# Side-chain swaps in a minibinder against an NHL repeat protein

The target is an NHL repeat-containing protein from Bdelloidea.

Target sequence: MKWMEGAKQGIVVAGGQGQGNGLTQLSCPEGVVVDELGTVYVADCGNDRIMRWSKGATQGSVIVGGNGKGGQSNQFNMPFGLSFDRHGNLYVVDYGNHRVQKFNIESNK

Starting minibinder: SPNAPPEVRAALPRYRRRFNVMMAELEYLQRNSPSFSDEDREVFGRILRQMRARYDARVRAVLQ

Structure prediction before any mutation:
């Protein structure tokens, strides 16, 4: 329930922007990982949030961030990269806050 | 086919410098943070390598 707002505007992030050649792509590169279920996770750097796109979905959802740019635990400032550890925790490089955040991500069912 | 707009090509050196500064700061943090476990450093290192690879691909696309 908490992260249903905003994400439903249909920000569809399929593979980030591997072919983009605009200035935003150069200043705020997006990290992407895919889990074993085929779910795509994107560090949407320009919008200070992490998006999740279930396999086959035409819409993504915000799973963390999207609460304004900032340093609170539910905020990011230029989140650049992400990856999972072997336990399924998500690490996010929150560059503008000079920190790495670790999240226990619930199942995306 | 070289399709990047001229203003993007002209800005590229400046954005590459910013990226390299950011990466150096993150690499320093990866090596030197006293609060990172060995697994934290490994995951962070993987992220940094992925970020650089993606950025290099982006630069190549702009320069084509």
């Amino acid at each position: 329930m908490k992260w249903m707002e905003g994400a439903k505007q249909g920000i569809v992030v399929a593979g980030g922007q591997g072919q983009g050649n605009g200035l935003t792509q150069l200043s705020c590169p997006e990290g992407v990982v895919v889990d074993e279920l085929g779910t795509v996770y994107v560090a949407d750097c320009g919008n200070d949030r992490i998006m999740r796109w279930s396999k086959g979905a035409t819409q993504g959802s915000v799973i963390v961030g999207g609460n304004g740019k900032g340093g609170q635990s539910n905020q990011f400032n230029m989140p650049f990269g992400l990856s999972f550890d072997r336990h399924g925790n998500l690490y996010v490089v929150d560059y503008g806050n000079h920190r790495v955040q670790k999240f226990n991500i619930e199942s995306n069912k | 086919s070289p399709n990047a707009p001229p203003e993007v090509r002209a800005a590229l050196p400046r954005y590459r410098r910013r990226f390299n500064v950011m990466m150096a700061e993150l690499e320093y943090l990866q090596r030197n943070s006293p609060s990172f476990s060995d697994e934290d450093r490994e995951v962070f290192g993987r992220i940094l390598r992925q970020m650089r690879a993606r950025y290099d691909a982006r630069v190549r696309a702009v320069l084509q």

However plausible, the structures and binding effects described here are computed predictions, not measurements.

## 1. P2F, P5I, E7L and R46E

In the binder's opening loop, P2 has no stable partner, while P5 and E7 graze target N21 and L23. R46, in helix 2, hydrogen-bonds to target S83 and the F84 backbone. The variant shows a large predicted loss and is dropped. It cannot be placed reliably on the target, and no single swap can be blamed.

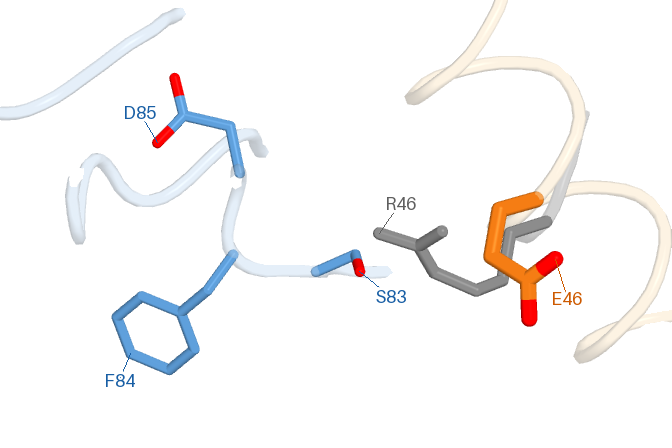
R46E beside target S83, F84 and D85, with the old side chain gray, the new one orange and target residues blue. The close-ups each come from a single predicted structure, whose polar contacts are dashed; the text counts only contacts that most of the models share.

## 2. N3M

Loop residue N3 lightly contacts target N21. Predicted binding is essentially unchanged, so the starting design stays. Methionine makes the same marginal contact, apparently finding little surface to bury against.

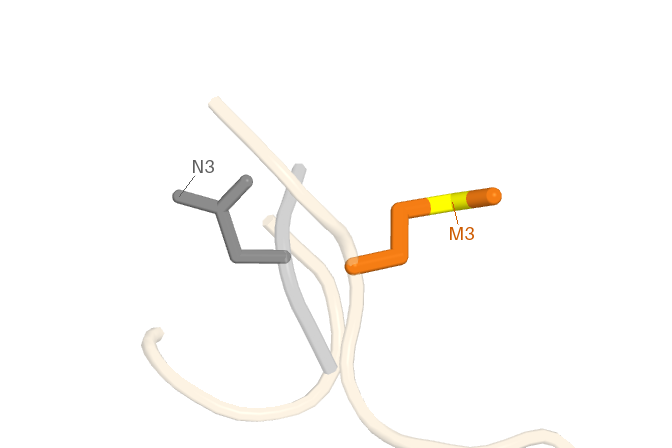
N3M, with no target residue near enough to draw.

## 3. F36W, E39W, F44N and R54V

Loop residue F36 rests on target V100. In helix 2, E39 forms a salt bridge with target R86, F44 covers target V93 and V100, and R54 brushes target E30. A large predicted loss rules the variant out. No dependable binding mode emerges; added bulk or a polar asparagine facing the valines could contribute.

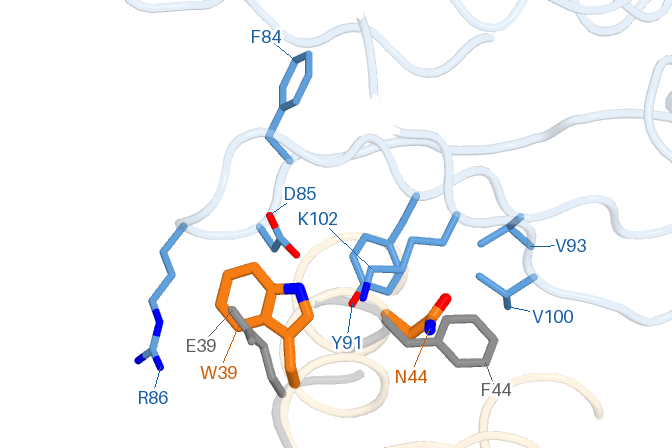
E39W and F44N laid onto the earlier pose, near target D85, R86, V93 and V100.

## 4. V8R

V8, in the opening loop, lies against target G22 and L23. The swap is neutral in the prediction and is not kept. Arginine finds no lasting partner, suggesting that the valine's contacts are dispensable.

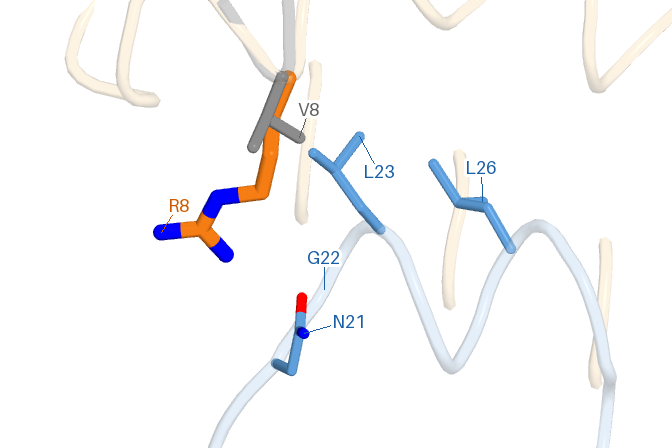
V8R beside target N21, G22, L23 and L26.

## 5. V8S

The same valine, against target G22 and L23, becomes serine. The result is a predicted gain, and this becomes the best design so far. Serine has no stable target contact, but the binder shifts: its P2, N3 and L29 reach target M78, F80 and R99, respectively, while its L12 and Y15 leave target L26. Since arginine also sheds the valine's contacts, the benefit probably lies in this repositioning.

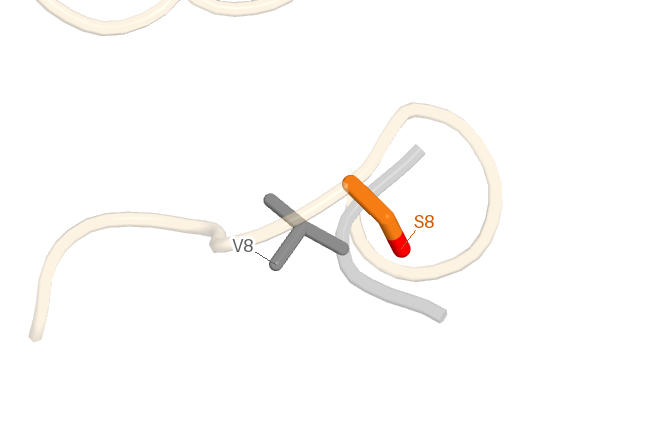
V8S, with the old binder laid onto the new pose and no target residue within drawing range.

## 6. P2F, N3M, E25D and R46E

P2 now touches target M78, F80 and Y95, and N3 touches target F80. E25, in helix 1, hydrogen-bonds to target Y95, and R46 to the target F84 backbone. Together the swaps bring a predicted gain, and all are carried forward. F2 meets target M78 and Y95, M3 meets target F80, and D25 keeps its hydrogen bond. E46 only skims target S83, while binder R54 gains a salt bridge to target E30. The larger nonpolar loop residues may suit the aromatic patch, though no swap's contribution is isolated.

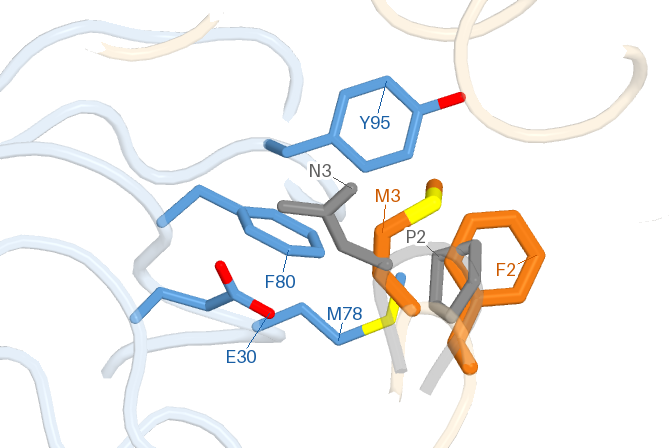
P2F and N3M beside target E30, M78, F80 and Y95.

## 7. D25E

Binder D25, hydrogen-bonded to target Y95, reverts to glutamate. The prediction hardly moves, and D25 stays. Glutamate makes the same bond, so either length of acidic side chain seems adequate.

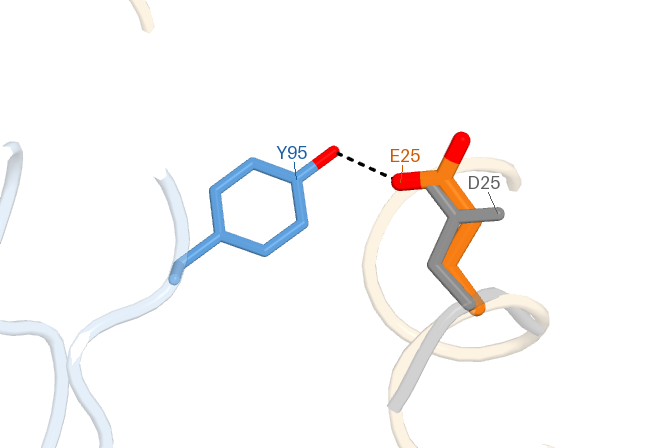
D25E beside target Y95.

## 8. I47V

I47, in helix 2, sits among target G81, L82, S83, Y91 and V93. Shortening it causes a large predicted loss, so isoleucine is retained. Valine keeps the other contacts but no longer reaches Y91. One missing carbon probably leaves this closely fitted site underfilled.

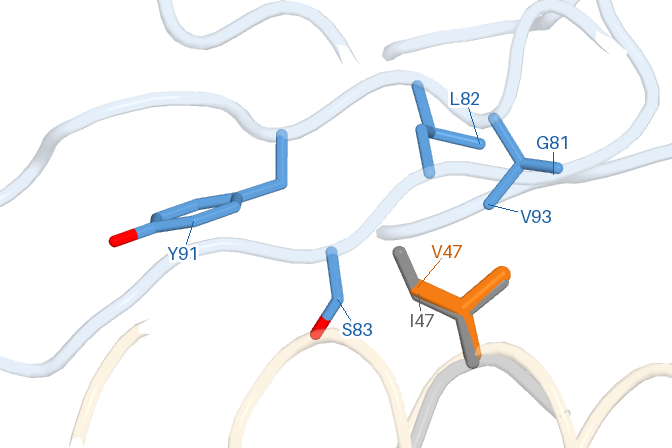
I47V among target G81, L82, S83, Y91 and V93.

## 9. L26R, L29R, E39K and E46D

In helix 1, L26 contacts target V93 and Y95, and L29 contacts target R99. In helix 2, E39 pairs with target R86, and E46 grazes target S83. The variant is discarded after a large predicted loss. Its placement is uncertain, but burying a charge at position 26, or bringing positive charges toward the target's arginines, would plausibly be costly.

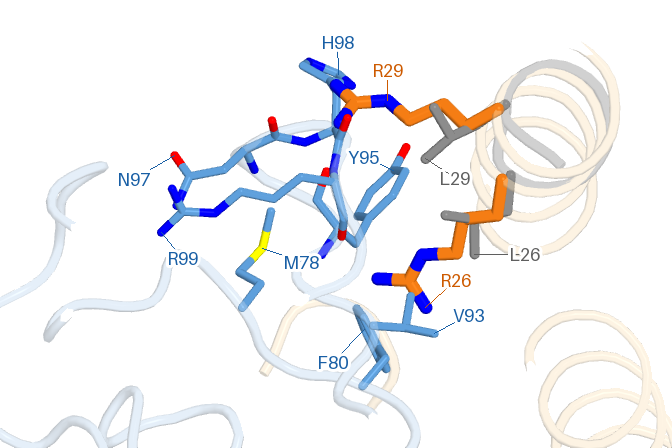
L26R and L29R laid onto the earlier pose, near target V93, Y95, H98 and R99.

## 10. F44V

Helix 2 residue F44 covers target V93 and V100. Valine yields a predicted gain and joins the best design so far. It retains only the V100 contact, so contacts alone do not explain the result. A smaller nonpolar group may let the helix seat more comfortably.

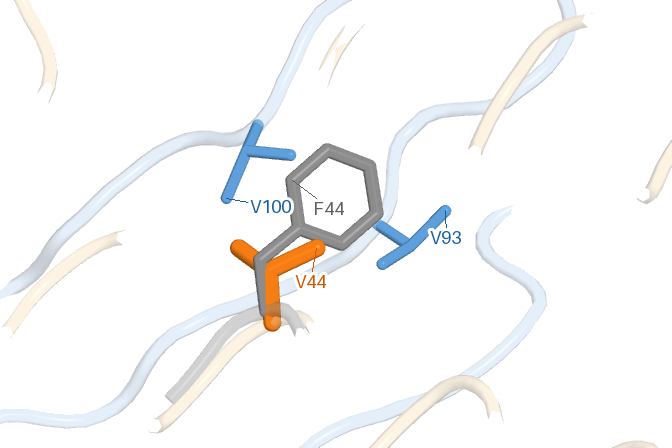
F44V beside target V93 and V100.

## 11. D25L, D40A, E46Y and R58A

Binder D25 hydrogen-bonds to target Y95. In helix 2, D40 hydrogen-bonds to target Y91, E46 skims target S83, and R58 pairs with target E30. The predicted loss is large, and none of the swaps is kept. L25, A40 and Y46 lie against target H98, Y91 and S83, respectively, but both hydrogen bonds and the salt bridge disappear, and binder I47 loses Y91. Weaker engagement of the two tyrosines is a possible cause.

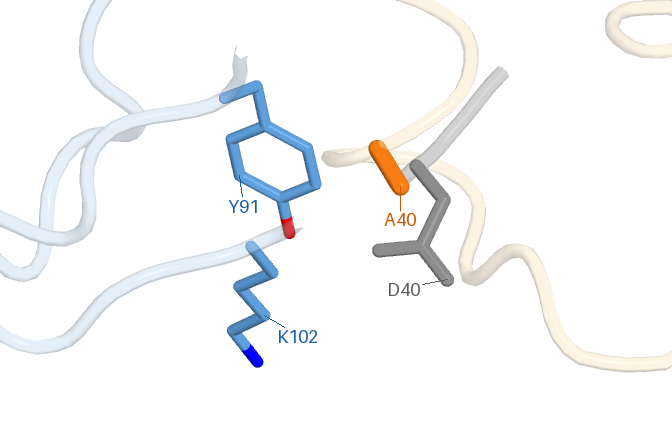
D40A beside target Y91 and K102.

## 12. L26M

Binder L26 lies against target V93 and Y95. Methionine gives neither a predicted gain nor a loss, and leucine stays. Both contacts persist, consistent with a site that accepts similarly sized nonpolar groups.

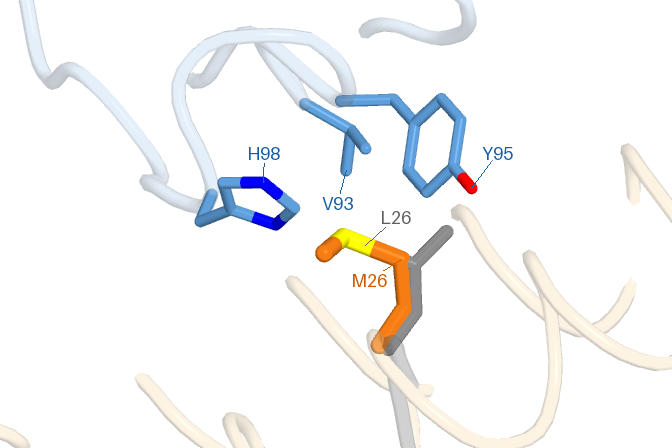
L26M beside target V93, Y95 and H98.

## 13. E39L

Binder E39 pairs with target R86 but also sits near the negatively charged target D85. Predicted binding holds level, and the swap is not adopted. Leucine rests against both residues; this contact and the removal of repulsion may offset the lost salt bridge.

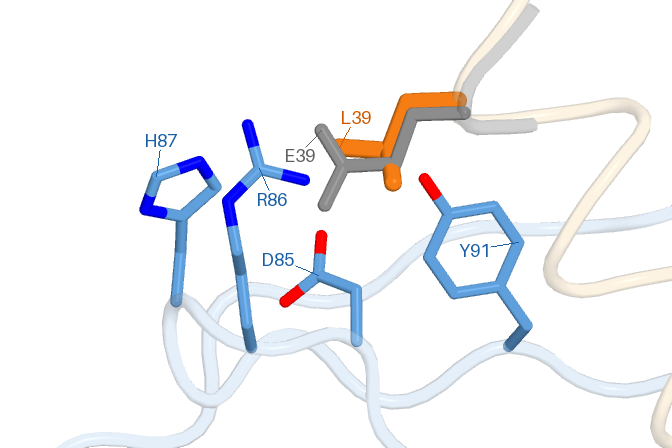
E39L beside target D85, R86, H87 and Y91.

## 14. D56E

D56, in helix 2, has no consistent target partner. No appreciable change is predicted, and aspartate remains. Glutamate keeps the charge and likewise stays unengaged, which probably explains the indifference.

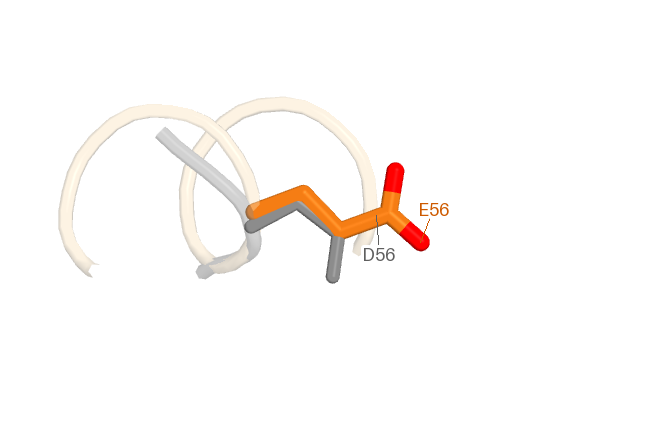
D56E, with no target residue close enough to show.

## 15. R54N

Binder R54 forms a salt bridge with target E30 and hydrogen-bonds to the backbones of target E30 and F80. The variant is predicted to bind about equally well, and R54 stays. Asparagine scarcely reaches E30, so the contacts do not account for this tolerance. Binder R58, which also pairs with E30, may compensate.

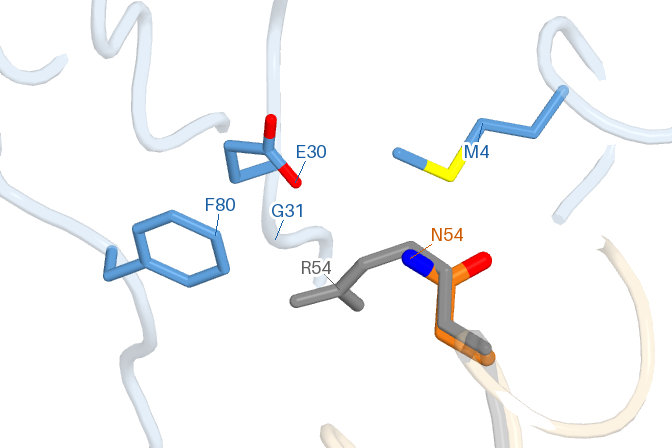
R54N beside target M4, E30, G31 and F80.

## 16. Q50M, M51I, R54K and R58A

Along helix 2, Q50 brushes target V33, L82 and S83, M51 rests on target F80, and both arginines pair with target E30. The combination leaves predicted binding about the same and is set aside. M50 engages target V33, I51 largely withdraws from F80, and A58 disengages. K54 keeps the salt bridge and bonds to the target P29 backbone. These changes may cancel out.

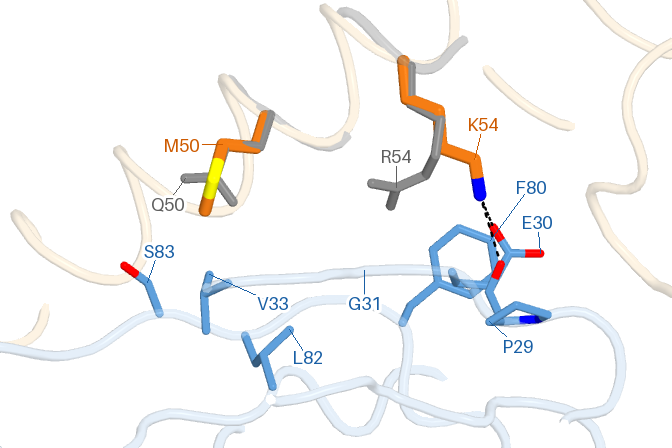
R54K and Q50M near target P29, E30, V33 and F80.

## 17. M3P, A4P, V21R and V43A

In the loop, M3 contacts target F80 and A4 has no stable partner. V21, in helix 1, grazes target Y95, while V43, in helix 2, sits against target S83, D85 and Y91. A large predicted loss follows, and the variant is rejected. Neither proline engages, R21 remains peripheral, A43 retains only Y91, and binder F2 loses target M78 and Y95. Prolines may distort the loop and alanine may leave a gap, but these effects cannot be separated.

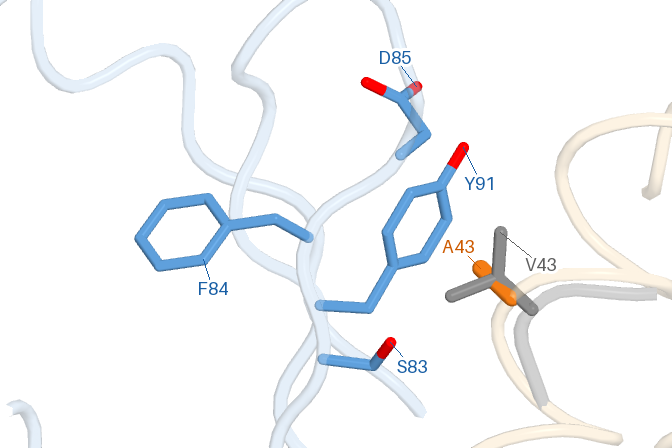
V43A beside target S83, F84, D85 and Y91.

## 18. D40W

Binder D40 lies against target Y91 and hydrogen-bonds to it. Tryptophan produces a predicted loss, so aspartate stays. The ring spreads over target Y91, V100 and K102 without that bond, suggesting that broader contact does not replace the polar interaction.

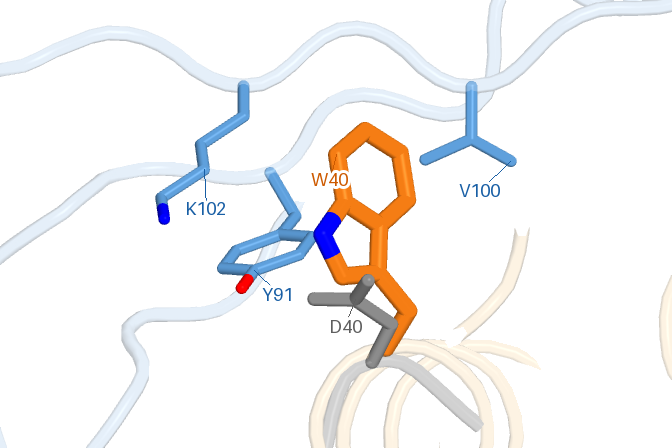
D40W beside target Y91, V100 and K102.

## The final design and the target's preferences

The best design overall comes from variant 10. It carries P2F, N3M, V8S, E25D, F44V and R46E, and shows a large predicted gain over the start, with a confidently modelled interface.

Final sequence: SFMAPPESRAALPRYRRRFNVMMADLEYLQRNSPSFSDEDREVVGEILRQMRARYDARVRAVLQ

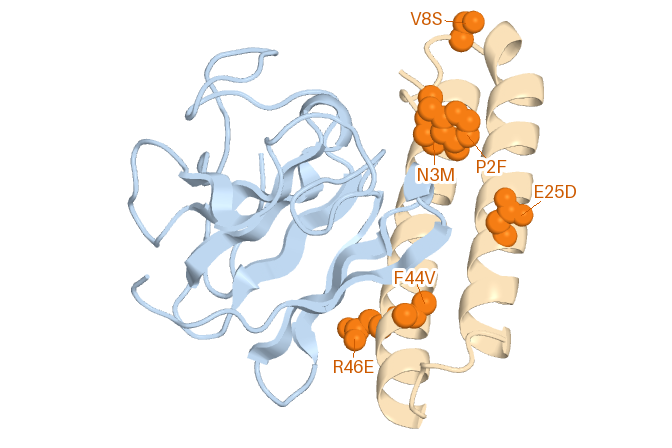
The final complex, with the target pale blue, the binder pale orange and side chains that differ from the start as orange spheres.

The predictions favor a closely fitted nonpolar core: isoleucine at binder position 47 reaching target Y91, V43 alongside it, and valine rather than phenylalanine at 44. Leucine or methionine serves at 26. Binder F2, M3, M22 and M51 cover the target's M78, F80 and Y95 patch, in a pose that appears with serine at 8.

They also favor hydrogen-bond partners for the target's tyrosines: aspartate at binder position 40 for Y91, and either acidic residue at 25 for Y95. The salt bridges from binder positions 39 and 54 appear individually replaceable.

The clearest things to avoid are shortening I47 and replacing D40 with a bulky aromatic. Combined swaps also argue, less directly, against positive charges at 26 and 29, prolines at 3 and 4, alanine at 43 and asparagine at 44.